Recognition of a DUF4258 domain-containing protein by a nanobody

A surface that mixes greasy side chains with histidines and charged loops sets a binder two tasks: to cover the nonpolar patches, and to satisfy the polar groups it takes out of water. The target here, a DUF4258 domain-containing protein from Streptosporangiales, presents such a site across its strands, its loops and part of a helix. Structures and shifts in binding alike are computed for each mutant, not measured.

Target sequence: MSKPYPIVELPLDWDEANLDHAQRHGVTRDEIEQVVRNEPDVQQSRNRDGEAIPDHYLLVGSTDEGRRVTVVVLYPVTKLRDWGEYELEIARPITAYDTPKGRR

Starting nanobody: EVQLVESGGGVVQPGGSLRLSCAASGFTLSDYDMYWYRQAAGIERELIAAIFSPGTTYYVDSVKGRFTISRDNSENTMYLQMNSLRAEDTGLYYCARVDDPGPVIGDEEYIDSWGQGTLVTVSS

Backbone model:
Amino acid sequence: MSKPYPIVELPLDWDEANLDHAQRHGVTRDEIEQVVRNEPDVQQSRNRDGEAIPDHYLLVGSTDEGRRVTVVVLYPVTKLRDWGEYELEIARPITAYDTPKGRR
Amino acid sequence: EVQLVESGGGVVQPGGSLRLSCAASGFTLSDYDMYWYRQAAGIERELIAAIFSPGTTYYVDSVKGRFTISRDNSENTMYLQMNSLRAEDTGLYYCARVDDPGPVIGDEEYIDSWGQGTLVTVSS
């Protein structure tokens, strides 16, 4: 039985509040964006009873050079783009780290 | 130099209210997922509420609708407003910082800093 899950795509929601913090473990913004582009495994966070946590996801994948990385995002974040009528649902990176061995 | 200091615990009658505080130092609180845990006597400590870095919240069923987690970024302080308190809410309440969130929210493996706890006693 397949699980429904979103397809997270670029662009990501970056601003001064998350830029430095999301890179604090040495995974750069460019590497985070590569993971998103490289069709990561998308896992929704769950509580101990197995219930899904709203809007909280892990993206588990690889950089272009093969580095295994987990990116933690809030998704979706709704952004108004331009002074028009665009609504854009994008992911907001919280942190990223090397994927621990034993996790897919 | 990361420190978390809980306060606001005390003795209250059933149906009463308390507000707990978690003062953070050595880091910017809003950069991290932050949790409240509760530990009753003889039971393992368990997650009851979370505020994620972007500001969204999560509650376990036993406190949903009665407890509200919040934060004041100018004071670098997280709060837990507890209303309609019951005898089973008695316990030590801890705040905790999450460094690398894993797929299961509430696993203590992902907690990198704990406060020392503040005692809440709900007694008639």
């Amino acid at each position: 039985m397949s699980k429904p899950y979103p397809i997270v795509e670029l662009p990501l929601d970056w601003d001064e509040a998350n830029l430095d913090h999301a890179q604090r473990h040495g995974v750069t913004r460019d590497e985070i964006e590569q993971v998103v582009r490289n069709e990561p495994d998308v896992q929704q966070s769950r509580n101990r009873d197995g219930e899904a946590i709203p809007d909280h996801y892990l993206l588990v994948g690889s950089t272009d050079e093969g580095r295994r990385v987990t990116v933690v995002v809030l998704y979706p974040v709704t952004k108004l783009r331009d002074w028009g009528e665009y609504e854009l649902e994008i992911a907001r990176p919280i942190t990223a780290y090397d994927t621990p061995k034993g996790r897919r | 130099e990361v420190q978390l200091v809980e306060s606001g615990g005390g003795v209250v009658q059933p149906g009463g209210s308390l507000r707990l505080s978690c003062a953070a130092s050595g880091f910017t609180l809003s950069d991290y997922d932050m949790y409240w845990y509760r530990q009753a006597a003889g039971i393992e400590r368990e997650l009851i509420a979370a505020i994620f870095s972007p500001g969204t919240t999560y509650y376990v069923d036993s406190v949903k609708g009665r407890f509200t987690i919040s934060r004041d970024n100018s004071e670098n302080t997280m709060y837990l407003q507890m209303n309609s308190l019951r005898a089973e809410d008695t316990g030590l309440y801890y705040c905790a910082r999450v460094d690398d969130p894993g797929p299961v929210i509430g696993d203590e493996e992902y907690i990198d800093s704990w406060g020392q706890g503040t005692l809440v006693t709900v007694s008639s």

Residues are numbered sequentially along each chain, not by an antibody scheme. Every change is made in the nanobody, on the best design so far, called the parent.

1. Pro101Tyr alters a CDR3 proline that rests against target His56 and Val72 and hydrogen-bonds through its backbone to target Tyr97. After this change, the binder is predicted to bind more loosely. No reliable pose emerges, so new contacts cannot be assigned, but the phenol ring may be too large for the space.

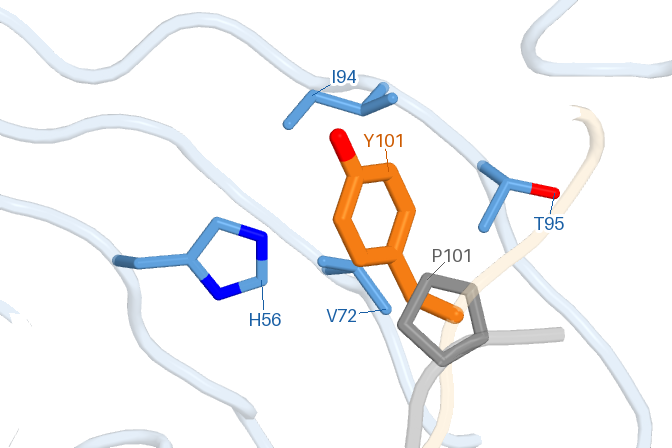
Pro101Tyr, with the old side chain in gray, the new one in orange, and target His56, Val72, Ile94 and Thr95 in blue. Throughout, dashed lines are the polar contacts of just the one model drawn; the description keeps to bonds found in a majority of the models.

2. Gly102Ser adds a side chain where CDR3 grazes target Ser45, Leu58 and Tyr97. The predicted outcome is far looser binding than the parent's. The mutant cannot be placed with confidence; the loop may need the close approach or backbone angles that glycine allows.

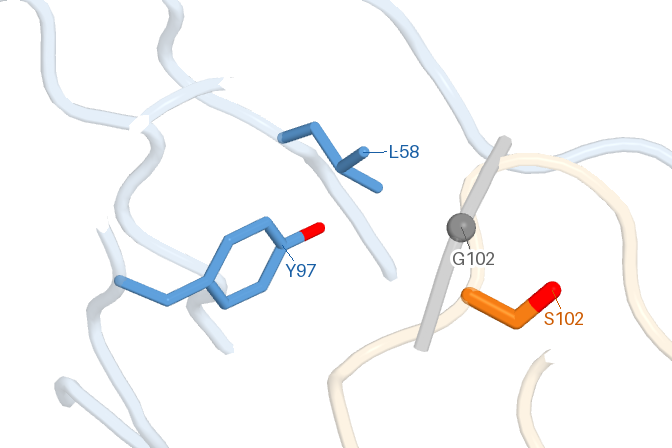
Gly102Ser laid onto the parent's pose, with target Leu58 and Tyr97.

3. Tyr58His exchanges a CDR2 ring that lies against target Asn47 and Ile53 and hydrogen-bonds to the asparagine. Following this change, the binder is expected to bind more strongly, and the mutant becomes the parent. Histidine keeps the same contacts, while binder Ile105 shifts from target Ser45 to Asn47. The smaller ring may fit this loop better, though the contacts give no clear reason.

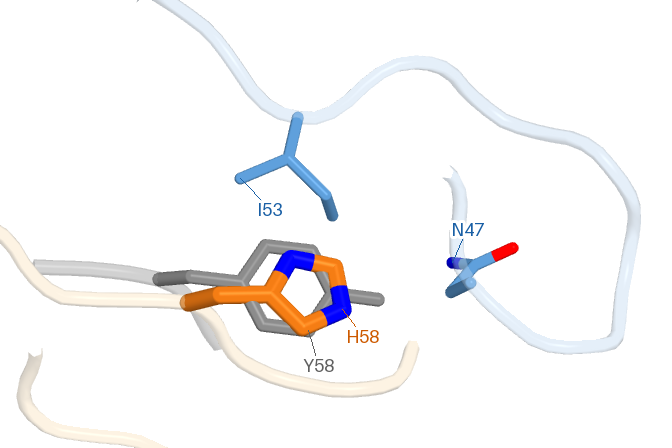
Tyr58His with target Asn47 and Ile53.

4. Asp100Lys reverses the charge of a CDR3 residue that touches target His25 and Tyr97 and hydrogen-bonds to the histidine. After the reversal, the binder is predicted to bind far more tightly, and Lys100 is carried forward. Lysine touches both rings without the hydrogen bond, and binder Tyr32 gains contact with target Arg24. A long methylene chain may suit these rings better than a carboxylate, which is costly to strip of water. Charge attraction is no obvious explanation at so arginine-rich a site.

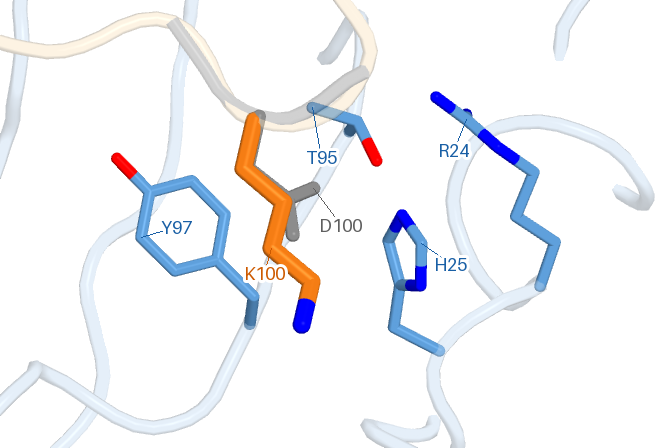
Asp100Lys with target Arg24, His25, Thr95 and Tyr97.

5. Pro54Trp enlarges a CDR2 residue that, in this parent, leans on target Leu74. The mutant is computed to be a tighter binder than the parent and takes its place. Tryptophan spreads over target Asp55, His56, Leu74 and Ile94 and hydrogen-bonds to Asp55. The broad indole probably helps by covering surface that proline leaves open.

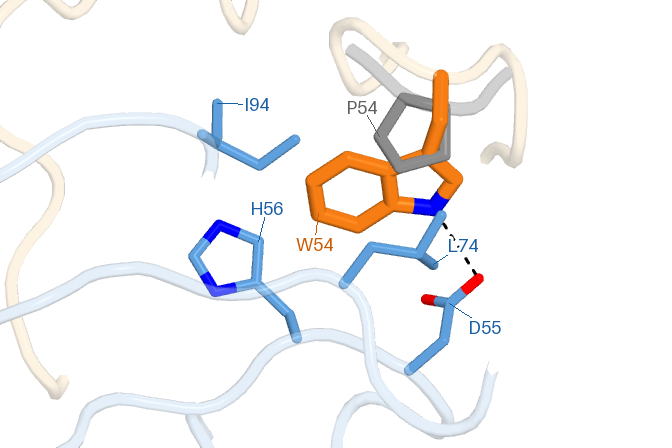
Pro54Trp with target Asp55, His56, Leu74 and Ile94.

6. Val104Trp replaces a CDR3 valine lying against target Arg48. Following this change, the binder is predicted to bind about as strongly as before, and the parent stands. Tryptophan lies against target Arg46 instead, apparently an even trade of one arginine contact for another.

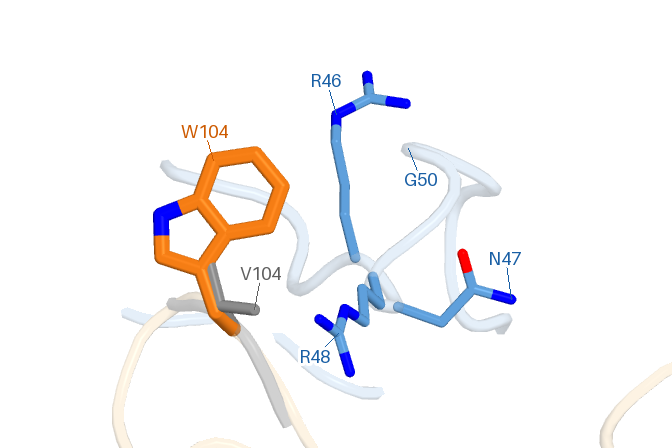
Val104Trp with target Arg46, Asn47, Arg48 and Gly50.

7. Asp31Ser removes a charge from CDR1, where the aspartate touches target His21 and hydrogen-bonds to it through the backbone. After this change, the binder is expected to bind much as before, and Asp31 stays. Serine preserves both interactions, which suggests that the carboxylate adds little.

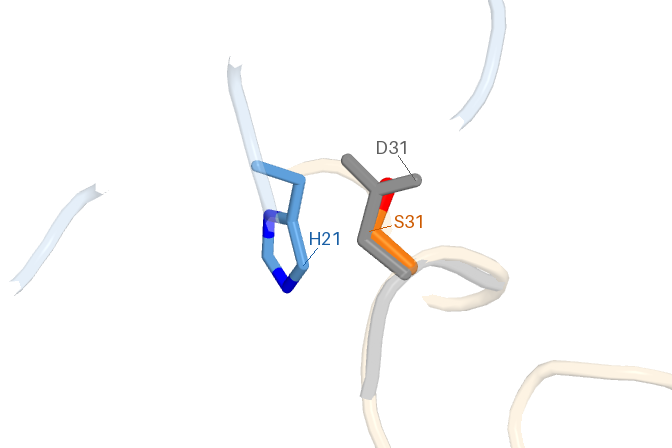
Asp31Ser with target His21.

8. Pro101Tyr is now made in the parent carrying His58, Lys100 and Trp54, where the proline meets target Val72 and keeps its backbone bond to Tyr97. The expected outcome is much looser binding than the parent's. Again there is no trustworthy pose, so the intervening changes seem to have made no room for tyrosine.

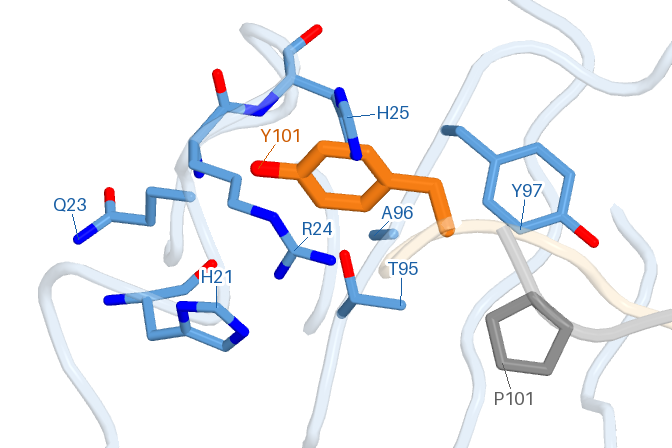
Pro101Tyr laid onto the parent's pose, with target His21, Arg24, His25 and Tyr97.

9. Gly106Arg puts a long cation where CDR3 only brushes target Arg48. Following this change, the binder is predicted to bind far more weakly. Its placement is uncertain, leaving repulsion from Arg48, crowding and lost backbone freedom all as possible causes.

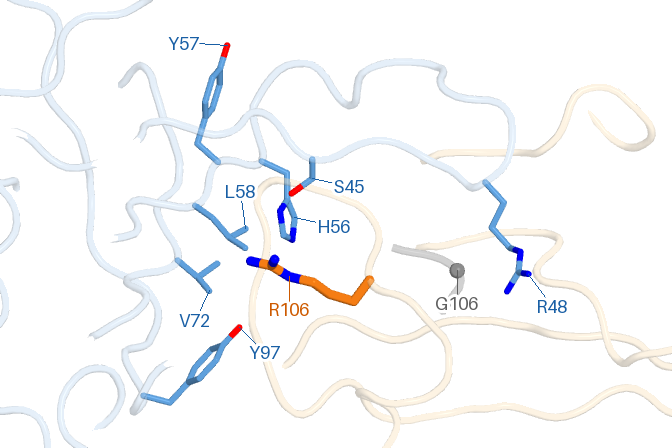
Gly106Arg laid onto the parent's pose, with target Ser45, Arg48, His56 and Leu58.

10. Pro103Leu replaces a CDR3 proline that contacts target Leu58 and Arg103 and pairs backbone to backbone with target Arg46. The mutant's predicted binding is on par with that of the parent, which is retained. Leucine keeps the pairing but rests on target Gln43 and Arg46. Binder Gly102 gains a backbone bond to target Ser45, binder Trp54 loses its bond to target Asp55, and binder Asp61 nears the like-charged target Asp49. These shifts may roughly cancel.

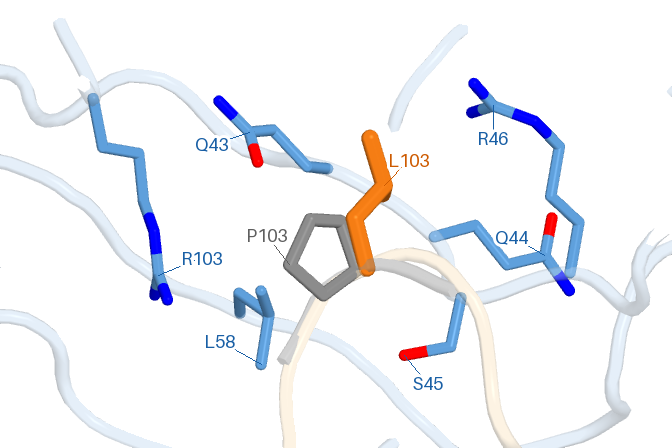
Pro103Leu with target Gln43, Ser45, Arg46, Leu58 and Arg103.

11. Tyr32Trp widens a CDR1 ring that touches target His21 and Arg24. After this change, the binder is predicted to bind about as before, so tyrosine remains. The indole has the same partners, and binder Asp61 again approaches target Asp49. Either aromatic ring seems adequate here.

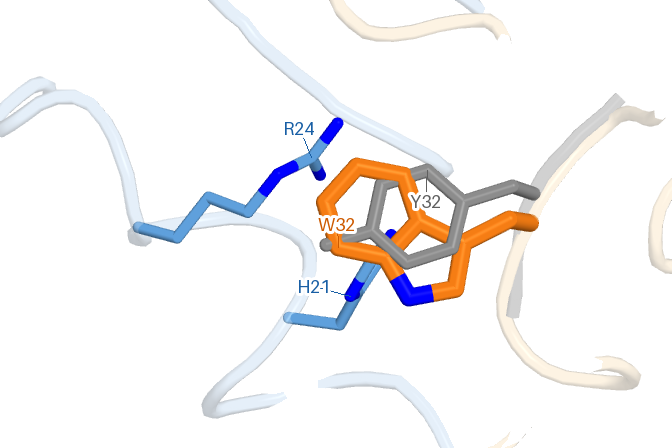
Tyr32Trp with target His21 and Arg24.

12. Pro101Ile sets a branched side chain where proline contacts target Val72 and bonds through its backbone to Tyr97. Binding is computed to be far looser than the parent's. Isoleucine keeps both interactions and adds target His56, but binder Trp54 parts from target Asp55, binder Val104 parts from target Arg48, and binder Asp61 nears target Asp49. Proline's compact, constrained ring may set a loop shape on which the wider fit depends.

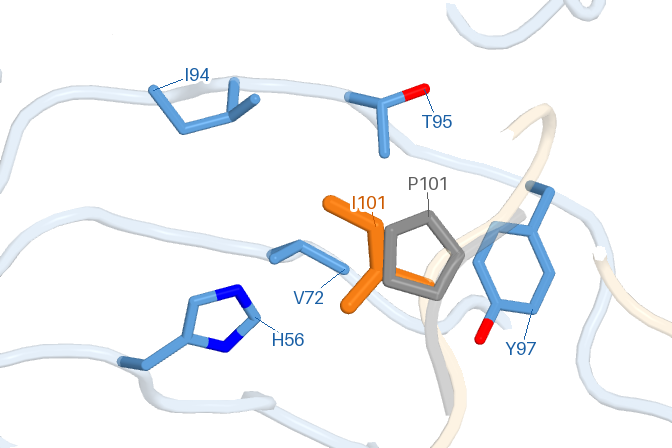
Pro101Ile with target His56, Val72, Ile94 and Tyr97.

13. Pro101Leu places a side chain that branches farther from the backbone at the proline's site beside target Val72 and Tyr97. Following this change, the binder is expected to bind much more weakly. No dependable complex results, and hydrophobicity alone appears unable to stand in for proline's shape.

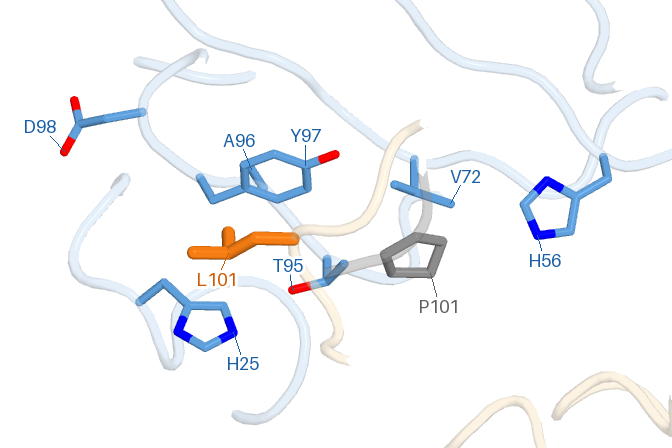
Pro101Leu laid onto the parent's pose, with target His25, His56, Val72 and Tyr97.

14. Asp107Glu lengthens a CDR3 acid that scarcely reaches target Arg48. After the extension, the binder is expected to bind much as before, and the parent is kept. Glutamate forms a salt bridge with Arg48, but the cost of desolvating and ordering two flexible side chains may offset the attraction.

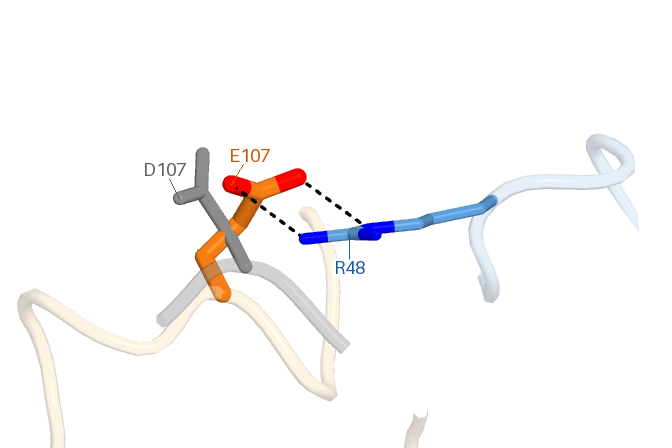
Asp107Glu with target Arg48.

15. Asp31Tyr brings a ring to the CDR1 position that touches target His21 and bonds to it through the backbone. The mutant roughly matches the parent in predicted binding and is not adopted. Both interactions persist, as with serine, so recognition here seems largely indifferent to the side chain.

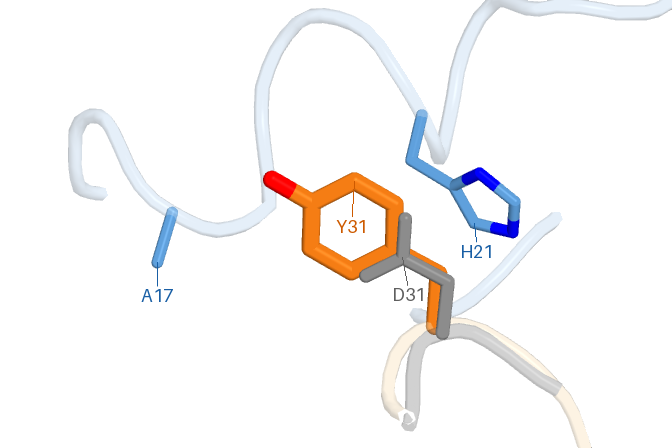
Asp31Tyr with target Ala17 and His21.

16. Trp54Thr shrinks the CDR2 residue that covers target Asp55, His56, Leu74 and Ile94 and hydrogen-bonds to Asp55. Following this change, the binder is predicted to bind more weakly. Threonine reaches only Leu74, and binder His58 loses its hydrogen bond to target Asn47. Coverage probably matters more than the Asp55 bond, which the Pro103Leu mutant gives up with no net predicted loss.

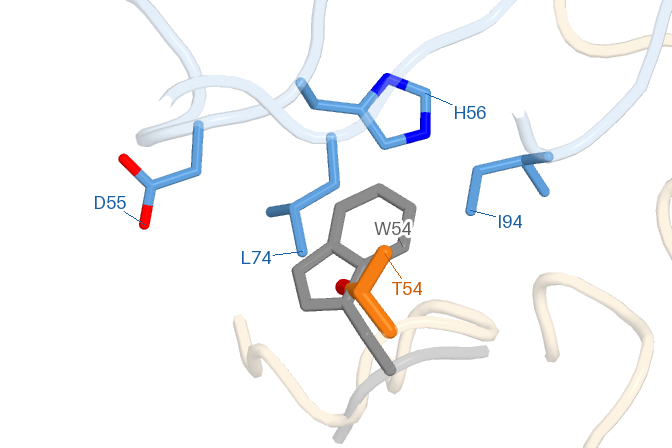
Trp54Thr with target Asp55, His56, Leu74 and Ile94.

17. Pro101His introduces a polar ring in place of the proline that meets target Val72 and Tyr97. After this change, the binder is expected to bind far more loosely. The pose is too uncertain to read, though added bulk and a freer backbone are plausible causes.

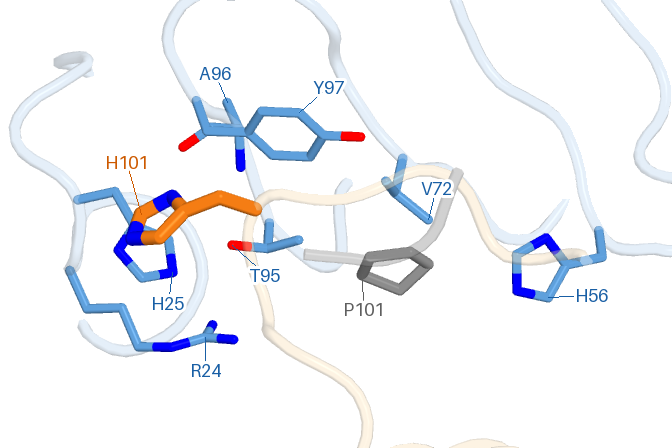
Pro101His laid onto the parent's pose, with target His25, His56, Val72 and Tyr97.

18. Pro101Phe offers a nonpolar aromatic ring to the same target neighbors, Val72 and Tyr97. The modelled outcome is far looser binding than the parent's, with no secure pose. Since polar and nonpolar replacements both fare poorly, the requirement is probably geometric.

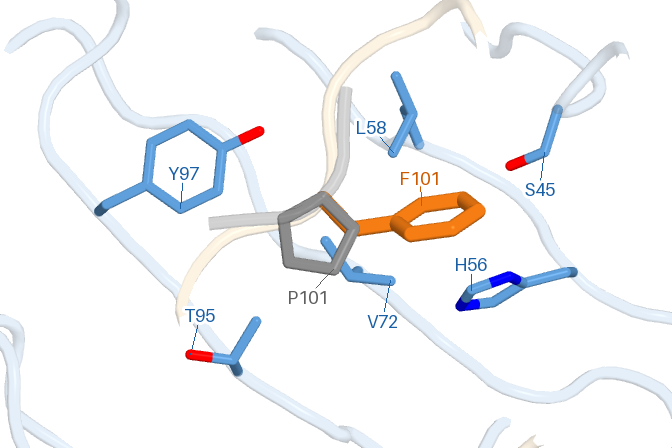
Pro101Phe with target His56, Leu58, Val72 and Tyr97.

The best design overall is mutant 5, which combines Pro54Trp, Tyr58His and Asp100Lys. Its interface is modelled with confidence, and it is predicted to bind far more tightly than the starting nanobody.

Final nanobody: EVQLVESGGGVVQPGGSLRLSCAASGFTLSDYDMYWYRQAAGIERELIAAIFSWGTTHYVDSVKGRFTISRDNSENTMYLQMNSLRAEDTGLYYCARVDKPGPVIGDEEYIDSWGQGTLVTVSS

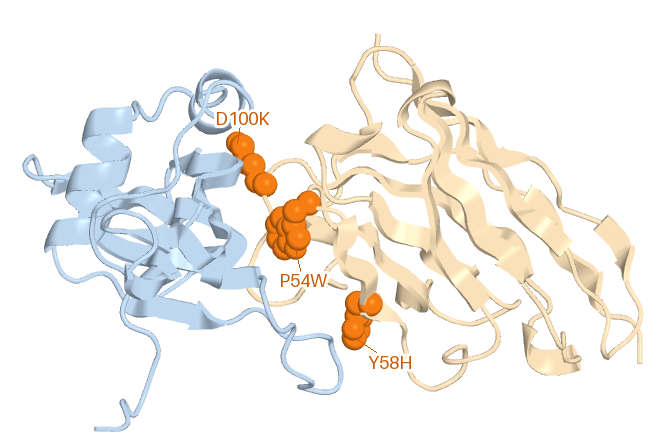
The whole final complex, with the target in pale blue, the binder in pale orange, and the side chains that differ from the start as orange spheres.

The predictions favor a binder whose CDR3 keeps its shape. Binder Pro101 sits on target Val72, the backbone at binder positions 103 and 105 pairs with target Arg46, and binder Asp99, never varied, forms a salt bridge with target Arg24. At binder position 100, lysine is strongly preferred to aspartate against target His25 and Tyr97. In CDR2, the predictions favor a broad aromatic side chain at 54, spanning target Asp55, His56, Leu74 and Ile94, and histidine over tyrosine at 58, beside target Asn47 and Ile53.

Binder positions 31, 32, 103, 104 and 107 tolerate the changes tried, but neither extra bulk nor a new salt bridge there improves predicted binding. The changes to avoid are replacements of Pro101, whether aliphatic or aromatic, and, on the evidence of one mutant each, side chains at Gly102 and Gly106.